The target is MmyB-like transcription regulator ligand binding domain-containing protein.

Target sequence: MNDLTPGYWCECWTEDLAQTRRPALLGCFDAYSAAQADRWIAIALRSITSALEPAEAEAAWDWLYDGRITTREALLRSEPCTVSVNNATTRITWTARPVLFLPLAHRQNTELPACAEQFRPHASDPEPD

Starting minibinder sequence: MDLSSIFKLFREFVVLFGGSEKVIKALLEFADEFEDEFSEEDKEIARELRKWLRRELRKRRRR

Here is the predicted structure of the unmutated complex.
Amino acid sequence: MNDLTPGYWCECWTEDLAQTRRPALLGCFDAYSAAQADRWIAIALRSITSALEPAEAEAAWDWLYDGRITTREALLRSEPCTVSVNNATTRITWTARPVLFLPLAHRQNTELPACAEQFRPHASDPEPD
Amino acid sequence: MDLSSIFKLFREFVVLFGGSEKVIKALLEFADEFEDEFSEEDKEIARELRKWLRRELRKRRRR
């Protein structure tokens, strides 16, 4: 088996909208299928729905029931996705990006996954005029 | 793949929501609800997470 494994690099970030605007990374996840990526996001989002304001909780459940399907379809098309919720002045964001994972030994040296473009179908990128 | 990445987020969520009793209870319910889906390796991690969550919950109730 060769060195690179297709998958999705997933991250969860938080950001205080009222003060410092530097997002903080809460966690990350190596997913090897679109389903694993959207499940990781869904489990995390579901775990906090009871702490969200009613309008945000409703939006979270809308994603859990419906938006999750759209997210999986985008990932299957090798497109990155973003899911966000707000609670008061705090924003929590999940991202999933198509990548090629390096072998674990190389990743222990903090090398980044390969660019997501390797997963795209033959998309027309128009030449600049 | 294991549940350690999700449990790390759970700990961060407890901190982020100020140790809300509602959040801690929801995380405990989640861990109990998905216990049958845990691998044997993940059960050890889940046990440690439950201990930590229960300790945090008791802190809130003691004031």

All structures and binding changes described here are computed predictions, not measurements.

Will leucine in place of the binder's Ser5 give stronger predicted engagement of the target? No, the modelled binding is weaker. Ser5, in the first helix, hydrogen-bonds to target Trp40 and rests against target Phe29. Leucine has no hydroxyl and only grazes target Cys28 and Phe29, so the lost bond and packing probably outweigh new contacts made by binder Val23 and Phe30. The starting design remains the reference, the best design so far, on which each step builds.

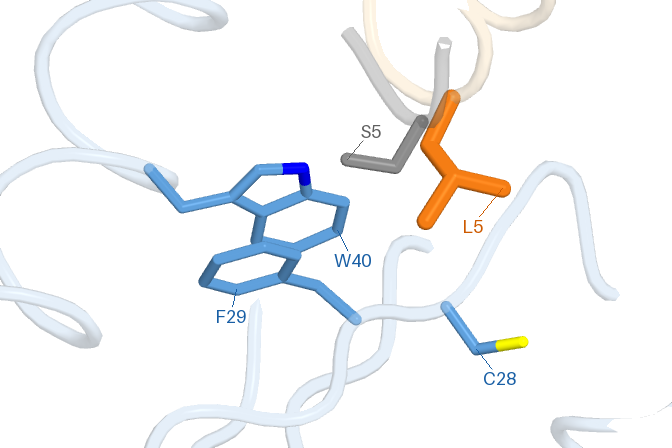
Leucine in place of binder Ser5, with the old side chain gray, the new one orange, and target Cys28, Phe29 and Trp40 blue. Each close-up shows one of several predicted models, with close polar atoms joined by dashes; the discussion ignores those that don't recur across predictions.

Is a variant with arginine in place of the binder's Ala26 predicted to bind more tightly than the reference? No, about as tightly. This second-helix alanine skims target Ser47 and Ser50. The longer arginine settles against Ser50, but that contact seems to add little, and alanine stays.

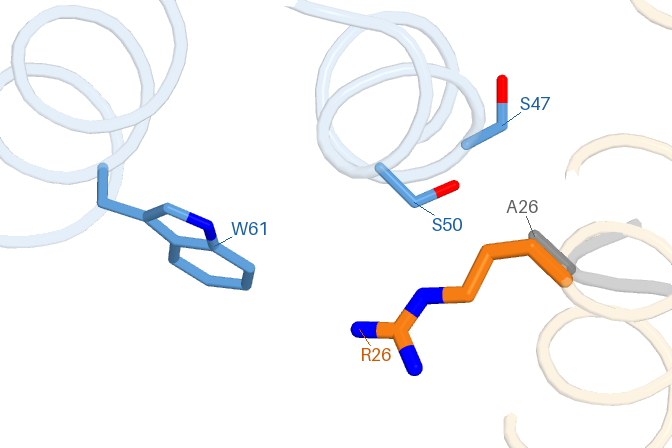
Arginine in place of binder Ala26, with target Ser47, Ser50 and Trp61.

How does threonine in place of the binder's Leu27 alter the interaction? The predicted interaction is greatly enhanced, and this variant becomes the reference. Both side chains only brush target Ser47 from the second helix, so direct contact does not explain the gain. Elsewhere, binder Phe13 now reaches target Trp94, binder Phe17 meets target Leu52, and binder Val23 meets target Ile48. The smaller threonine may let these hydrophobic groups seat more closely.

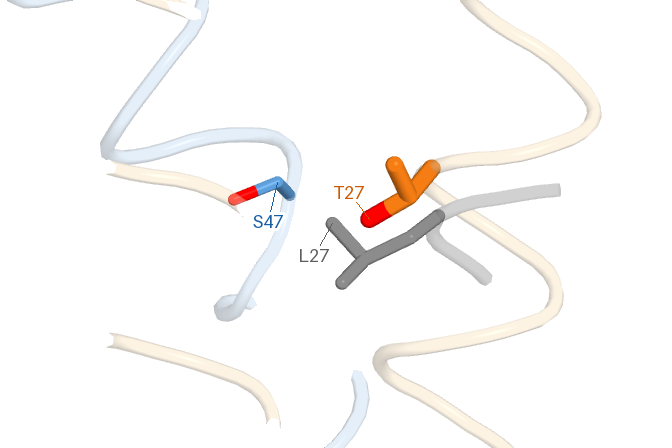
Threonine in place of binder Leu27, with target Ser47.

True or false: would alanine in place of the binder's Leu16 boost predicted affinity? False; it falls sharply, and leucine stays. Leu16 extends from the first helix onto the target's strand residues Thr90 and Ile92, whereas alanine touches target Thr14 instead. The binder shifts, its Lys8 loses a hydrogen bond to the backbone of target Leu26, and several of its phenylalanines change contacts. A methyl group is probably too short to support this end of the helix.

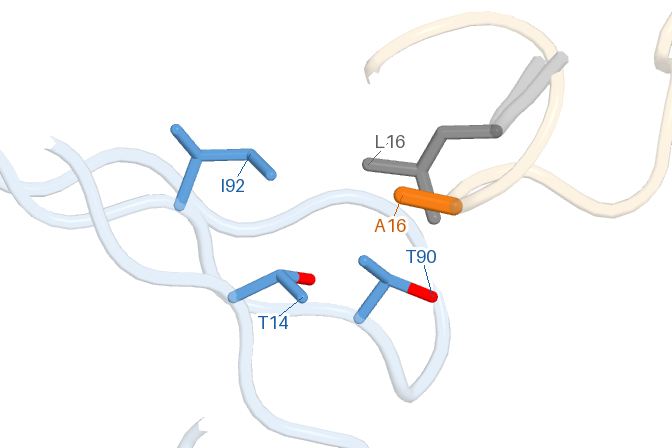
Alanine in place of binder Leu16, with target Thr14, Thr90 and Ile92.

What effect does methionine in place of the binder's Phe30 have on affinity? The prediction shows no discernible effect, so the reference is unchanged. Phe30, in the second helix, lies against target Ile43. Flexible methionine keeps that contact and adds target Arg46 and Ser47, while binder Phe34 also reaches Ile43. Touching more of the target does not necessarily improve a design.

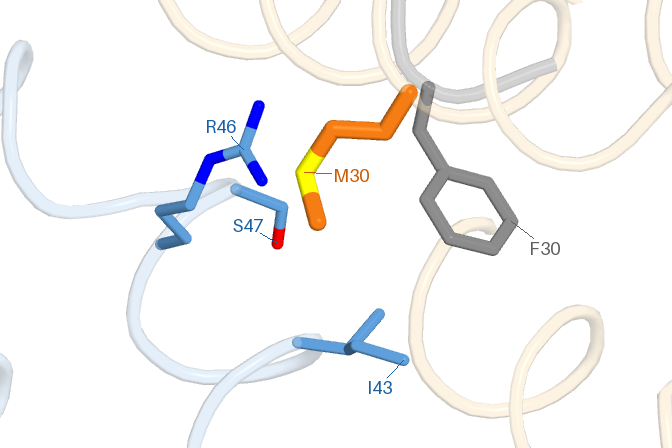
Methionine in place of binder Phe30, with target Ile43, Arg46 and Ser47.

Will alanine in place of the binder's Phe10 strengthen its modelled hold on the target? No, the predicted hold weakens. From the first helix, the phenyl ring covers Ile43 and Ser47 on a target helix, while alanine makes no lasting contact. Losing that buried surface is the likely cost, and Phe10 is retained.

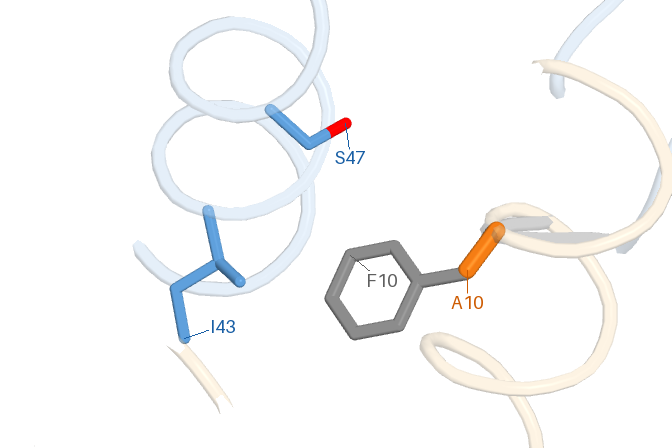
Alanine in place of binder Phe10, with target Ile43 and Ser47.

Does methionine in place of the binder's Phe10 give tighter computed binding than the reference? No, it is predicted to bind less tightly and is set aside. Methionine keeps the contact with target Ser47 but not Ile43. Binder Met1 also leaves Ile43 and binder Lys8 loses its hydrogen bond, although binder Leu9 gains target Ala44. Together with the alanine result, this suggests that the site favors a broad, rigid ring over a smaller or more flexible hydrophobic group.

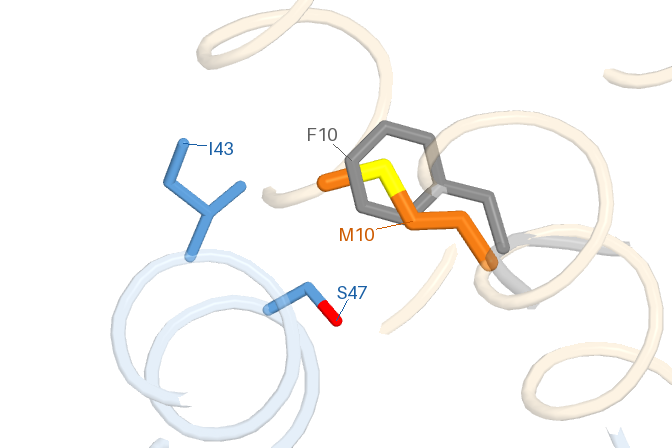
Methionine in place of binder Phe10, with target Ile43 and Ser47.

How does tryptophan in place of the binder's Glu12 change the interaction? The modelled interaction is greatly diminished, so glutamate stays. Either side chain leans on target Leu26 from the first helix. With tryptophan, however, binder Lys8 and Phe13 both lose their hold on that residue, and binder Phe17 parts from target Leu52. The bulky indole may disturb its neighbors' fit against the target strand.

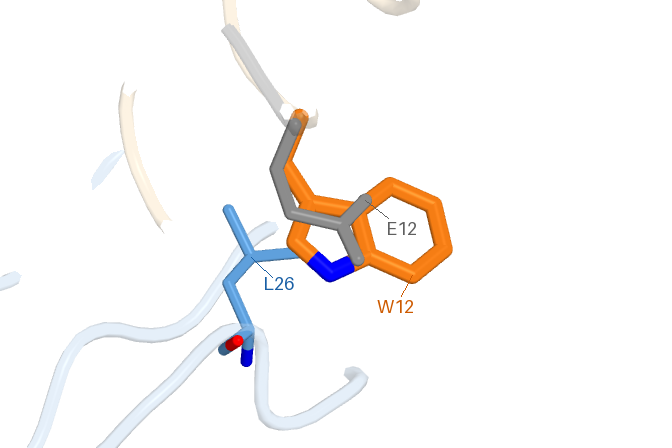
Tryptophan in place of binder Glu12, with target Leu26.

True or false: would asparagine in place of the binder's Leu16 raise predicted affinity? False; it drops steeply, and the reference stands. Asparagine gives up target Thr90 and Ile92 for target Leu26. Binder Lys22 gains a salt bridge to target Glu53, among other new contacts, but the binder's Lys8 hydrogen bond disappears, as does some packing by its Phe10 and Phe13. Asparagine is close to leucine in size, so its polar amide is probably a poor match for this patch.

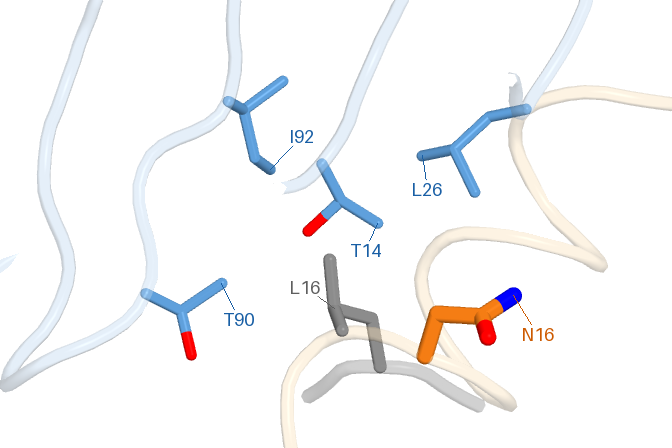
Asparagine in place of binder Leu16, with target Thr14, Leu26, Thr90 and Ile92.

What does leucine in place of the binder's Phe30 do to affinity? Predicted affinity increases, and Leu30 joins Thr27 in the reference. Leucine trades target Ile43 for target Arg46 and Ser47, and binder Phe34 takes up contact with Ile43. Methionine makes the same new contacts without benefit, so they cannot be the whole explanation. Leucine's compact, branched shape may simply fit better.

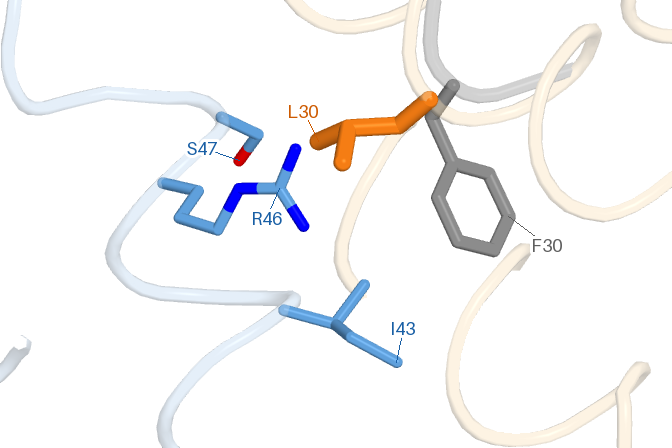
Leucine in place of binder Phe30, with target Ile43, Arg46 and Ser47.

Will histidine in place of the binder's Lys8 make the predicted engagement stronger? No, it is expected to be about as strong, and lysine stays. Both residues hydrogen-bond from the first helix to the backbone of target Leu26. Either can supply a nitrogen donor, which may be all this position needs.

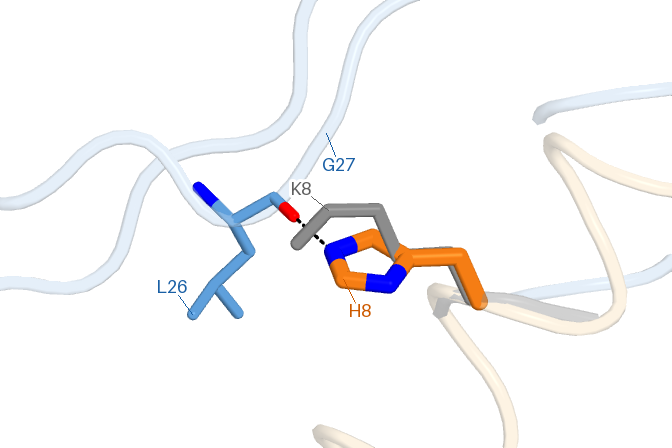
Histidine in place of binder Lys8, with target Leu26 and Gly27.

Is a variant with valine in place of the binder's Met1 expected to bind more tightly than the reference? No, about as tightly, so methionine remains. At the start of the chain, Met1 lies against target Phe29 and Ile43, while the shorter valine only grazes target Phe29 and Gln36. Packing by this terminal loop residue appears to contribute little.

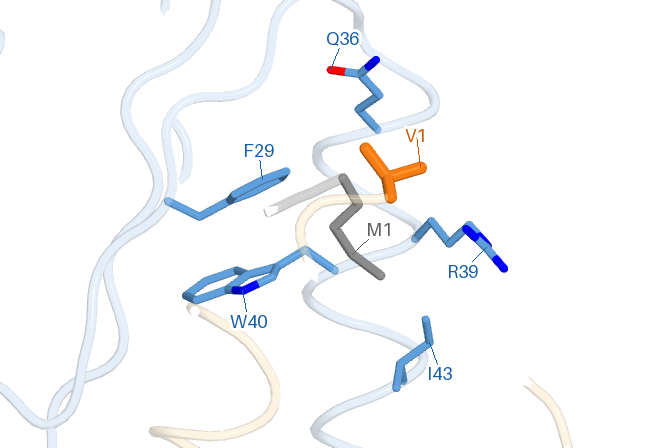
Valine in place of binder Met1, with target Phe29, Gln36, Arg39, Trp40 and Ile43.

How does histidine in place of the binder's Leu16 affect the interaction? The computed interaction is diminished, and leucine is kept. Histidine still touches target Thr90 but misses Ile92, and binder Lys22 loses target Ala51. Alanine, asparagine and histidine all fail to keep the contact with target Ile92, which points to hydrophobic packing there as leucine's advantage.

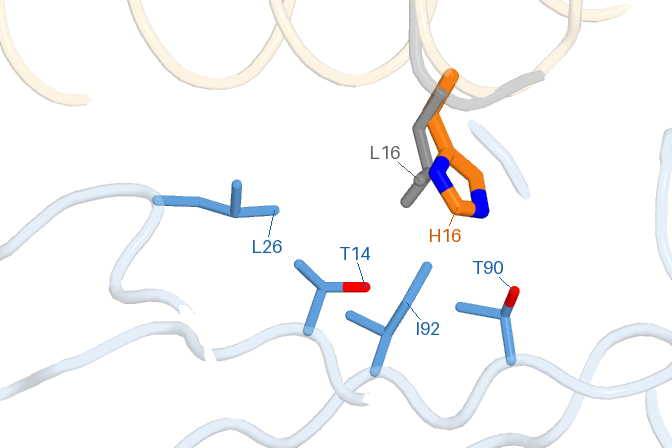
Histidine in place of binder Leu16, with target Thr14, Leu26, Thr90 and Ile92.

True or false: would alanine in place of the binder's Val23 improve modelled affinity? False; it goes down by a large margin, and valine stays. Val23, in the second helix, nestles against target Ile48. Alanine loses that contact and instead hydrogen-bonds through its backbone to target Ser50. Binder Lys22 and Ala26 also slip off target Ala51 and Ser47, respectively. Valine's nonpolar branches seem to anchor this stretch of helix.

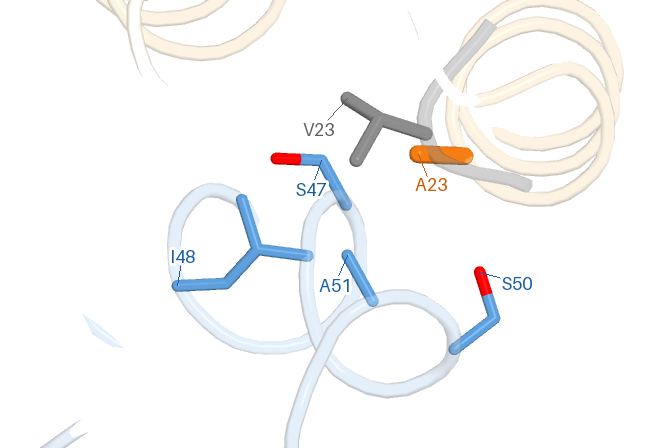
Alanine in place of binder Val23, with target Ser47, Ile48, Ser50 and Ala51.

What is the effect of lysine in place of the binder's Ala26? There is no discernible change in predicted affinity, and the reference holds. Both residues contact target Ser47, but lysine also brings its positive charge near target Arg46. Any repulsion appears to be small or offset, perhaps because the flexible tip can stay in water.

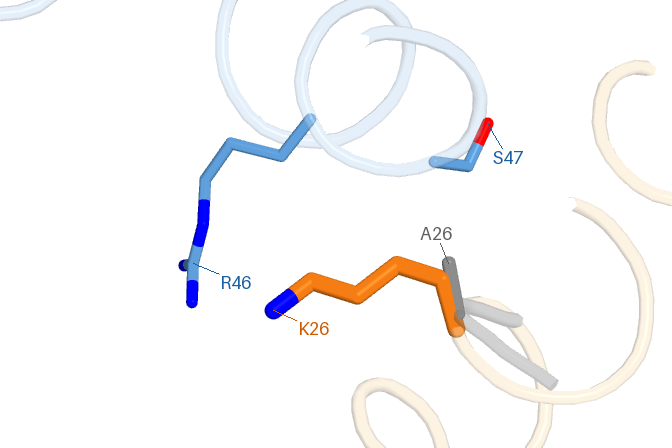
Lysine in place of binder Ala26, with the old binder overlaid on the new pose beside target Arg46 and Ser47.

Will asparagine in place of the binder's Val23 strengthen the modelled engagement? No, the binder is predicted to engage less strongly, and the substitution is dropped. Asparagine hydrogen-bonds to the backbone of target Ser47, and the backbone of binder Lys22 bonds to target Ser50, but the packing against target Ile48 is gone. As with alanine, new hydrogen bonds apparently do not repay the loss of that hydrophobic contact.

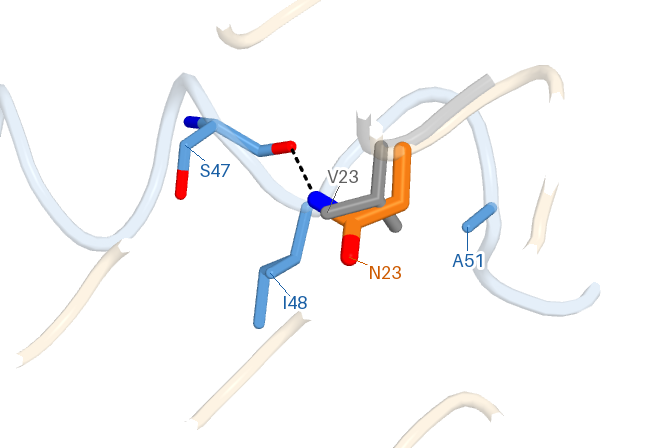
Asparagine in place of binder Val23, with target Ser47, Ile48 and Ala51.

Does histidine in place of the binder's Lys22 give tighter predicted binding than the reference? No, the two are modelled as about equally tight, and lysine remains. Each side chain rests on target Ser50 and Ala51 from the second helix, suggesting that this contact does not depend on a particular shape or a full positive charge.

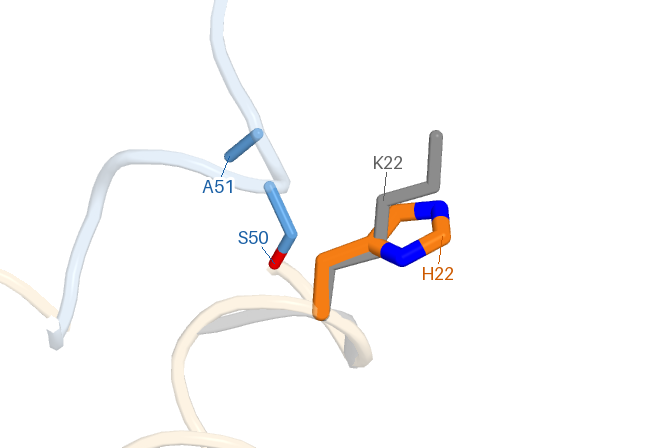
Histidine in place of binder Lys22, with target Ser50 and Ala51.

How does tryptophan in place of the binder's Leu3 alter the interaction? The predicted interaction is enhanced, and Trp3 enters the reference. Leu3, early in the first helix, has no stable contact with the target, whereas the larger indole reaches target Ile43. Binder Met1 gains target Arg39, while binder Ser5 and Ile6 lose target Phe29 and Ala44, respectively. The added hydrophobic cover over Ile43 plausibly outweighs those losses.

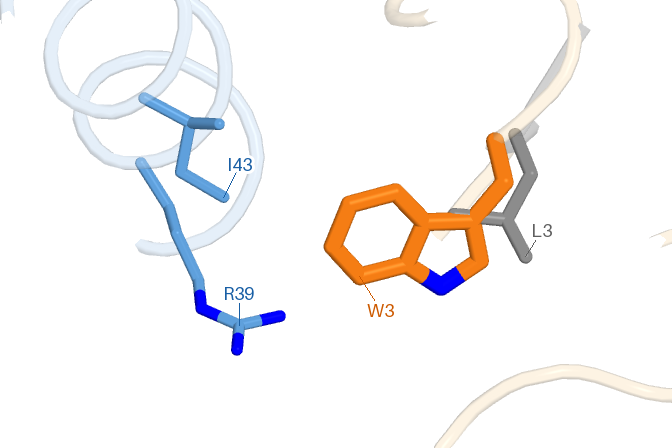
Tryptophan in place of binder Leu3, with target Arg39 and Ile43.

True or false: would tyrosine in place of the binder's Thr27 boost computed affinity? False; it goes down, and threonine stays. Threonine lightly touches target Ser47, but tyrosine finds no consistent partner on the target, and binder Phe10 loses target Ile43. Since leucine also fares worse than threonine here, bulk at this position may interfere with how neighboring side chains settle.

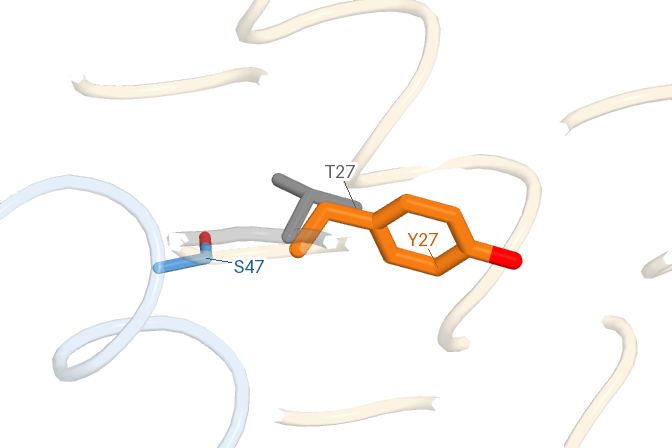
Tyrosine in place of binder Thr27, with target Ser47.

The best design overall carries tryptophan in place of Leu3, threonine in place of Leu27 and leucine in place of Phe30. It is predicted to bind far more strongly than the starting design, and its interface is modelled with confidence.

Final binder sequence: MDWSSIFKLFREFVVLFGGSEKVIKATLELADEFEDEFSEEDKEIARELRKWLRRELRKRRRR

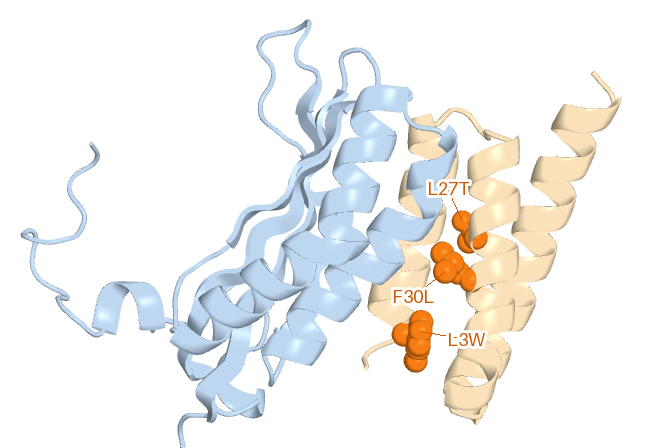
The final complex, with the target pale blue, the binder pale orange, and side chains that differ from the start as orange spheres.

For this target, the predictions favor a binder that lays well-fitted hydrophobic side chains across the helical surface around target Ile43 and Ile48 and the neighboring strands. On the binder's first helix, that means a large aromatic at position 3, a phenyl ring at 10 and leucine at 16. Binder Ile6, Leu9, Phe13 and Phe17 fill out this face, although no step varies them. On the second helix, the predictions favor valine at 23 against target Ile48, a small residue such as threonine at 27, and leucine at 30.

Polar contacts border this core. The models favor serine at binder position 5 for its hydrogen bond to target Trp40, and accept lysine or histidine at 8 for the backbone of target Leu26. Binder Glu33 and Glu37 form salt bridges with target Arg46 and Arg39, respectively, though their contribution is untested. Binder positions 1, 22 and 26 tolerate the alternatives tried without gaining from them.

The predictions argue against shrinking the binder's side chains at 10, 16 or 23, making 16 or 23 polar, and putting bulky groups at 5, 12 or 27. They favor side chains that leave their neighbors well seated, even when those side chains make little contact with the target themselves.